Side-chain preferences of a nanobody directed at a HicB-like antitoxin

The target is a protein containing a HicB-like antitoxin domain, from the Terrabacteria group: MQKITSNLPLSYYMELKYQIILIPDPSGGYVATIEELPGCLSQGDSIEEALDNIAEAKELWLECTYENKQEIELPRTSGNFERYIIRYI

The starting binder is a nanobody of 123 residues: QVQLQESGGGLVQAGGSLRLSCAASERLSSILLIGWFRQAPGREREFLAQIFLSLGITYYAESVKDRTTISRDNAKNTVYLEMNNLNADDTGIYFCAATPRRSRKSYVGYDYWGQGTQVTVSS

The predicted pose of the binder on its target:
Amino acid sequence: MQKITSNLPLSYYMELKYQIILIPDPSGGYVATIEELPGCLSQGDSIEEALDNIAEAKELWLECTYENKQEIELPRTSGNFERYIIRYI
Amino acid sequence: QVQLQESGGGLVQAGGSLRLSCAASERLSSILLIGWFRQAPGREREFLAQIFLSLGITYYAESVKDRTTISRDNAKNTVYLEMNNLNADDTGIYFCAATPRRSRKSYVGYDYWGQGTQVTVSS
């Protein structure tokens, strides 16, 4: 069971470490996404920009979902720090 | 504004399969994401699957991953959800949702939702 209810504070979810998937876009730049958070993604011209943008998207995604009392899936990969991997094509 | 219309619901026998269609009012190339959700009576809406259309990358909820497939037909502007081995717990209203491509850099959730199609699994 990877889902939990919203009986924990928002700060608990904001501290979770989700794996970020970076995907080079053939038209240029990068897409960043967090698979456990449906619809949460960003774009950037560089890896750094995409990572900055996905951090903002994650915060908004969690805040909105939390305030709507909807389930938030926990990270499928465990760890004490944020990571990213690059997925080609 | 993107309009979405689900179809393919109805009565299905337990152990059977379903194939739902999500027809979009715009070309799929102008849409970033399409996802499928369902809602059973008295329960909250549940995520099932999503597809990132430009790259064809899919993601599935763990609870249905082993029996569910999301796919697309660009010529028909349509995304499909197939689910096998149906049981009574699969009864509910199935929705597709979309986020169109935009010039913005960050996307949070799904912007447009269909009206839903009822799936009823009989035992």

Residues are numbered sequentially along each chain, without an antibody numbering scheme. All structures and binding outcomes described here are computed, not measured.

The site centers on the target's P38–G39 loop and the strand that follows, which carries L41 and Q43. The binder's CDR3 pairs with this stretch through backbone hydrogen bonds and also touches a target helix bearing N53, A57, L60 and W61. Its CDR2 and nearby framework cover the target's I23, V31, E35 and R76. Each mutant is compared with the reference, the best design so far, which is initially the starting binder.

1. Changing G to L at position 109, in CDR3, is expected to reduce affinity greatly. The binder's glycine forms a backbone hydrogen bond with the target's G39, whereas the mutant has no reliably modelled binding arrangement. Two backbones this close probably leave little room for a side chain. The reference is kept.

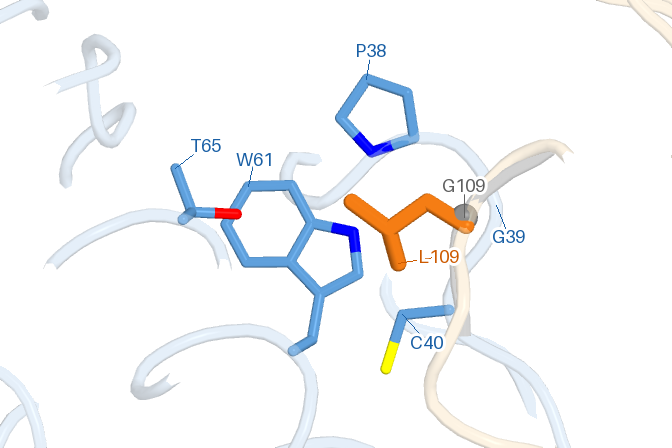
G to L at position 109, laid onto the earlier design's pose, with the old residue in gray, the new in orange and target residues including P38, G39 and W61 in blue. Here and below, any dashes link polar atoms that lie close in one sampled model; the discussion ignores those that don't recur across predictions.

2. The mutant with Y to F at position 110, in CDR3, is predicted to bind more tightly. Both rings rest against the target's P38 and G39, and the binder's F52 gains a contact with the target's L41. The tyrosine hydroxyl has no evident partner, so a purely nonpolar ring may suit this surface better. This mutant becomes the reference.

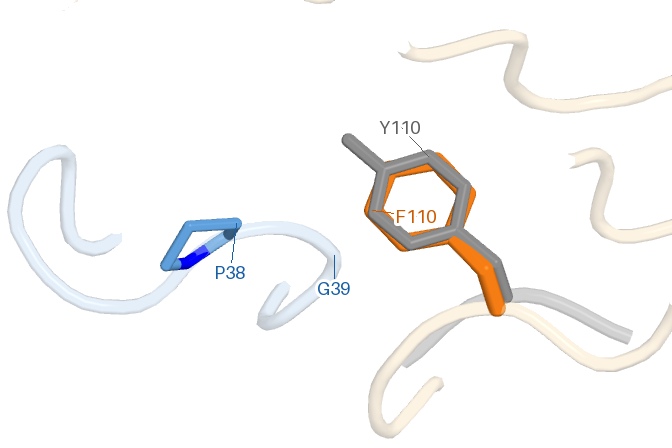
Y to F at position 110, with target P38 and G39.

3. Substituting L to R at position 33, in CDR1, is predicted to be very harmful. The leucine lies against the target's G39 and L41; with arginine, the binder cannot be placed with confidence. A long, charged side chain may be hard to accommodate beside the paired backbones. Leucine stays.

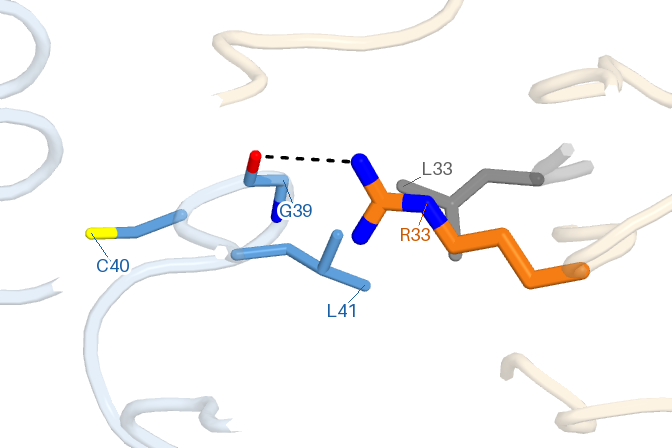
L to R at position 33, with target G39, C40 and L41.

4. Y to R at position 59, in CDR2, is expected to reduce affinity. The tyrosine contacts the target's E35 and R76, with hydrogen bonds to the backbone of the first and to the second. Arginine retains only the packing against E35. Although acidic residues are near, it forms no salt bridge, and the target's R76 may repel it. The substitution is dropped.

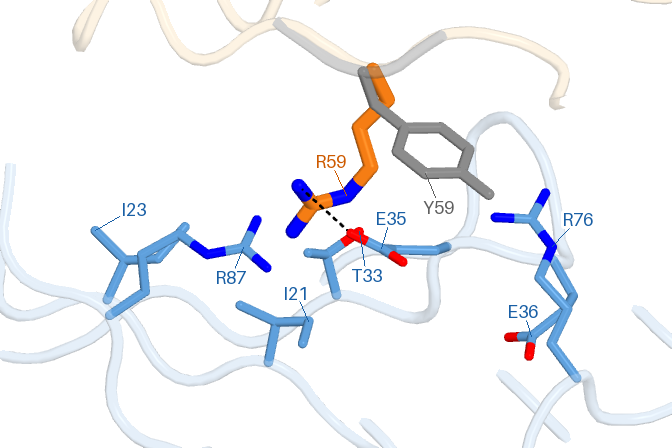
Y to R at position 59, with target residues including E35, E36 and R76.

5. L to I at position 33 is predicted to be harmless, though no improvement. Isoleucine still touches the target's L41 but no longer reaches G39, suggesting that the lost contact matters little when a side chain of similar size takes over. The reference is unchanged.

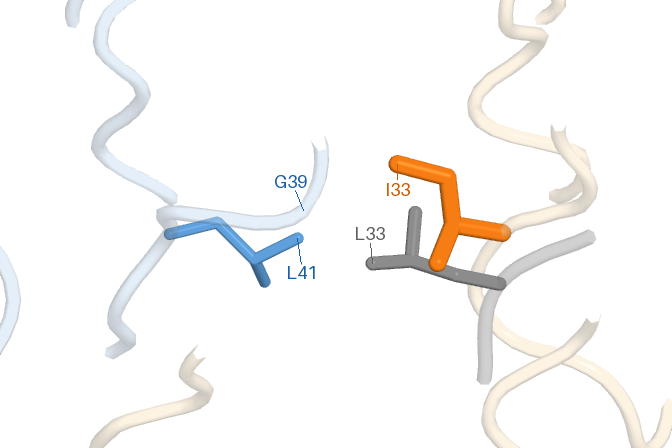
L to I at position 33, with target G39 and L41.

6. G to L at position 109, now in the binder carrying F110, is predicted to weaken binding severely. As before, a design with a backbone hydrogen bond to the target's G39 gives way to one with no dependable pose. Removing the neighboring hydroxyl apparently creates no room for leucine, and glycine remains.

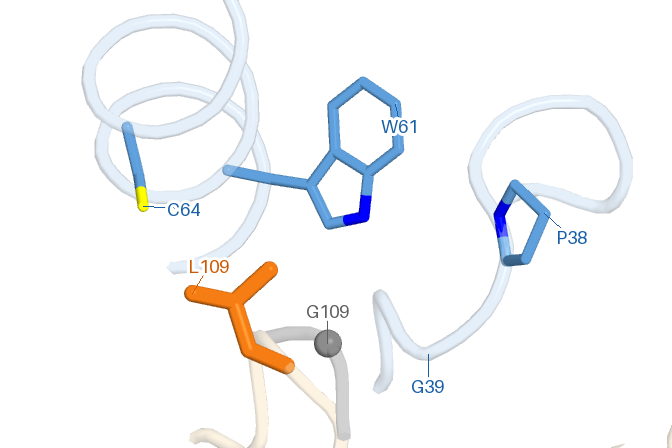
G to L at position 109, with target P38, G39, W61 and C64.

7. With S to G at position 106, in CDR3, the binder is predicted to bind much more weakly. The serine hydrogen-bonds to the backbone of the target's N53, while the mutant's position on the target is uncertain. Glycine offers the helix no side chain and may also loosen the loop. It is not retained.

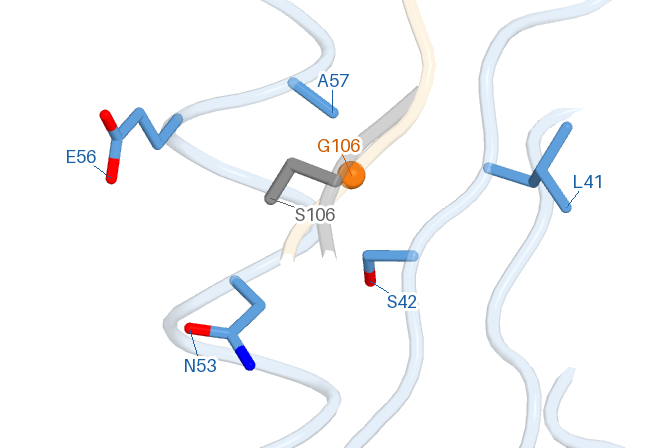
S to G at position 106, with target residues including N53, E56 and A57.

8. I to M at position 57, in CDR2, is expected to leave affinity about the same. Methionine keeps the contact with the target's I23 and extends to its R87 and I89. Elsewhere, the binder's K105 loses a salt bridge with the target's D45, and the binder's K65 approaches the target's similarly charged R76. These changes may cancel the added packing, and isoleucine stays.

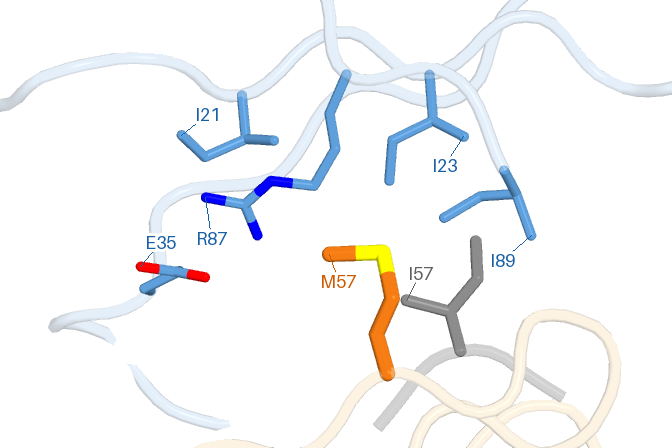
I to M at position 57, with target residues including I23, R87 and I89.

9. S to D at position 106 is predicted to be strongly harmful. In place of the serine's hydrogen bond to the target's N53, there is no trustworthy complex to inspect. A carboxylate would plausibly be costly to bury here, especially near the target's E56. The reference stands.

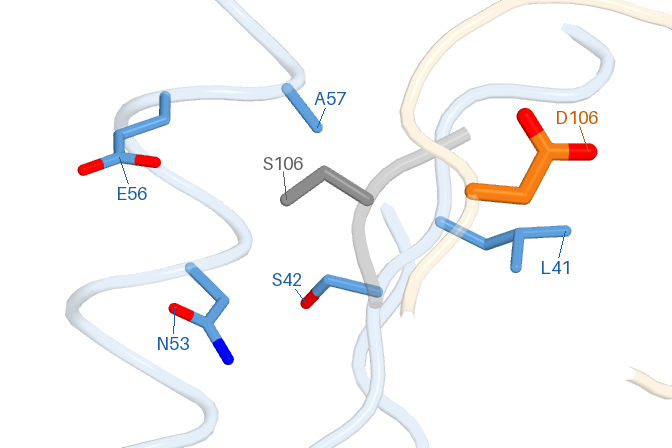
S to D at position 106, with target residues including N53, E56 and A57.

10. S to V at position 106 is expected to enhance affinity greatly. Valine gives up the hydrogen bond and instead nestles against N53, E56 and A57 of the target helix. The binder's E62 also gains packing with the target's R76. A compact nonpolar group seems to fill this space better than a hydroxyl, and β-branching may favor the extended backbone of this part of CDR3. The mutant, carrying V106 and F110, becomes the reference.

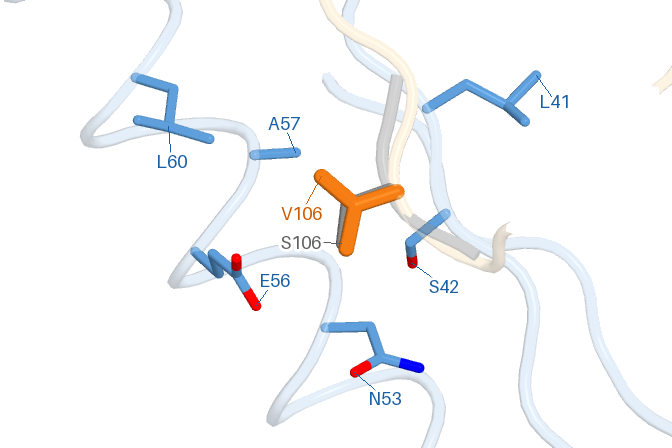
S to V at position 106, with target residues including N53, E56 and A57.

11. The L to N substitution at position 33 is predicted to be roughly neutral. The reference's leucine touches the target's G39, whereas asparagine touches L41. In the binder's CDR2, Q50 moves its hydrogen bond from the backbone of target G39 to that of E35, and F52 trades target V31 for I23 and T33. Position 33 thus appears to need modest size or a lack of charge more than hydrophobicity. Leucine is kept.

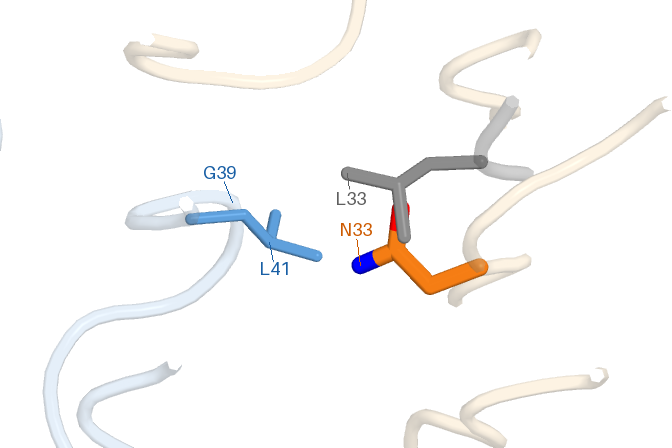
L to N at position 33, with target G39 and L41.

12. The mutant with Y to T at position 107, in CDR3, is predicted to bind far more weakly. Both residues contact the target's L41 and form a backbone hydrogen bond with it, so the contacts alone do not explain the loss. The broad aromatic ring may cover the strand in a way threonine cannot. Tyrosine remains.

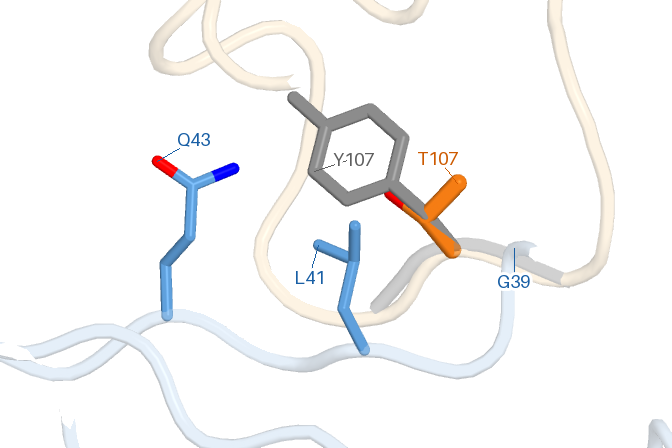
Y to T at position 107, with target G39, L41 and Q43.

13. V to M at position 106 is expected to reduce affinity. Methionine keeps the target's E56 and A57 but exchanges N53 for L60, further along the helix. Packing is also lost between binder K105 and target Q43, and between binder E62 and target R76. The longer, more flexible side chain probably fits less snugly, so valine is retained.

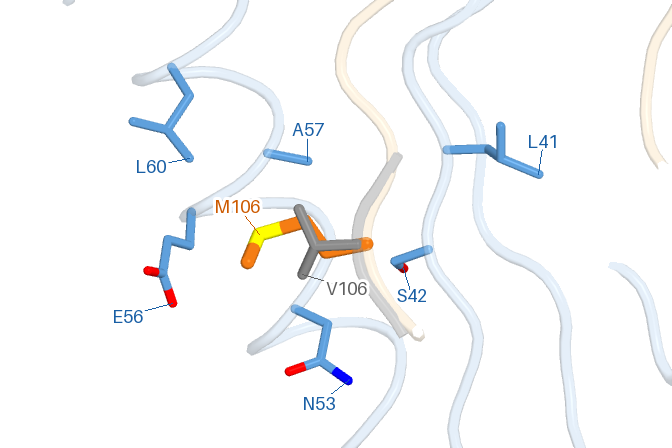
V to M at position 106, with target residues including N53, E56, A57 and L60.

14. F to I at position 110 is predicted to be highly harmful. Isoleucine touches the target's G39 but loses P38, and, among other shifts, the binder's Q50 loses its hydrogen bond to the target's G39 backbone. Aromatic rings stack well on proline, which may be why a branched aliphatic group is a poor replacement. The reference is kept.

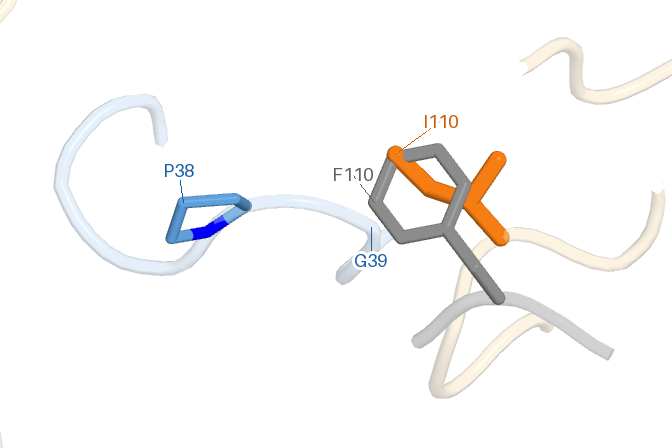
F to I at position 110, with target P38 and G39.

15. With G to P at position 109, the binder is predicted to bind much more weakly. Proline touches the target's G39, but the backbone hydrogen bond is gone, consistent with proline's lack of an amide hydrogen. Contacts rearrange elsewhere, and a new salt bridge from binder R101 to target D25 does not make up the loss. As with leucine, crowding may contribute. Glycine stays.

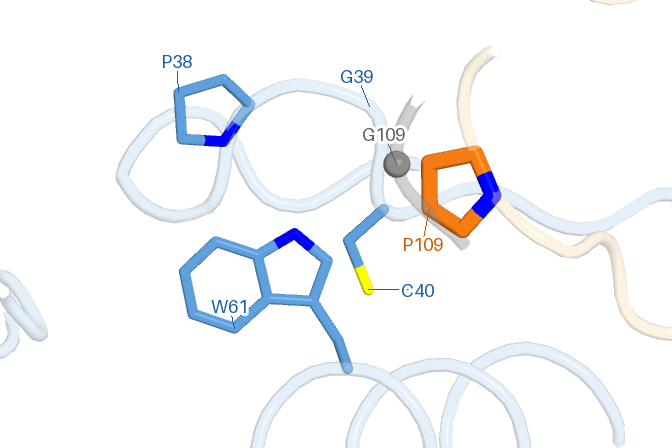
G to P at position 109, with target P38, G39, C40 and W61.

16. Y to A at position 107 is expected to reduce affinity sharply. Alanine preserves both the backbone hydrogen bond and some contact with the target's L41, while the binder's L33 leaves target G39 and its F52 moves from target V31 to I23 and T33. Together with the threonine mutant, this suggests that backbone pairing is insufficient without a large side chain. The substitution is dropped.

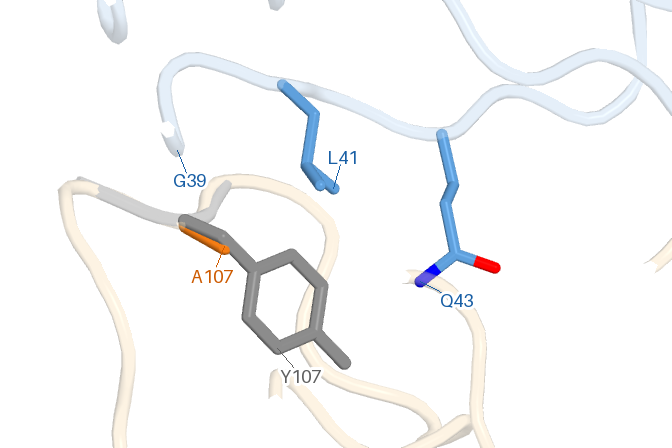
Y to A at position 107, with target G39, L41 and Q43.

The best design overall is mutant 10, which combines Y to F at position 110 with S to V at position 106. Its interface is modelled with confidence, and it is predicted to bind far more tightly than the starting binder.

Its sequence is: QVQLQESGGGLVQAGGSLRLSCAASERLSSILLIGWFRQAPGREREFLAQIFLSLGITYYAESVKDRTTISRDNAKNTVYLEMNNLNADDTGIYFCAATPRRSRKVYVGFDYWGQGTQVTVSS

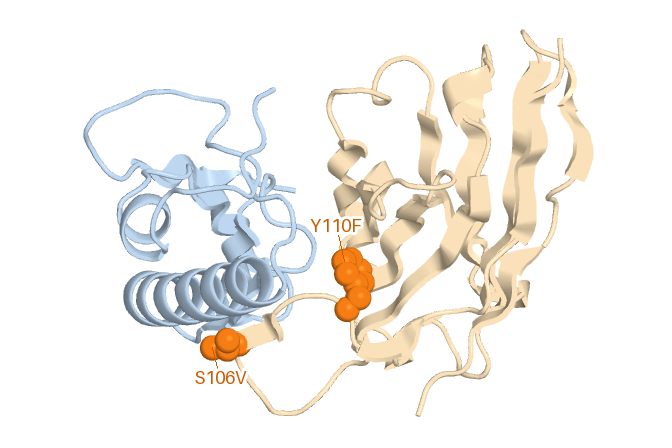
The final complex, with the target in pale blue, the binder in pale orange and the side chains that differ from the start as orange spheres.

For this target, the predictions favor a CDR3 whose positions 105, 107 and 109 pair with the backbone of the target's Q43, L41 and G39. Within that loop, they favor compact, nonpolar valine at 106 against the target helix, large aromatic tyrosine at 107, glycine at 109, and phenylalanine at 110 over the target's P38. In CDR2, tyrosine at 59 is preferred to arginine for spanning the target's E35 and R76. The binder's K105, salt-bridged to target D45 and E49, and V108, against target A57, L60 and W61, also support the modelled interface, although neither is varied here.

Binder position 33 accepts leucine, isoleucine or asparagine, and position 57 accepts isoleucine or methionine. The predictions argue against arginine at 33 or 59; glycine, aspartate or, less severely, methionine at 106; small residues at 107; leucine or proline at 109; and loss of the aromatic ring at 110.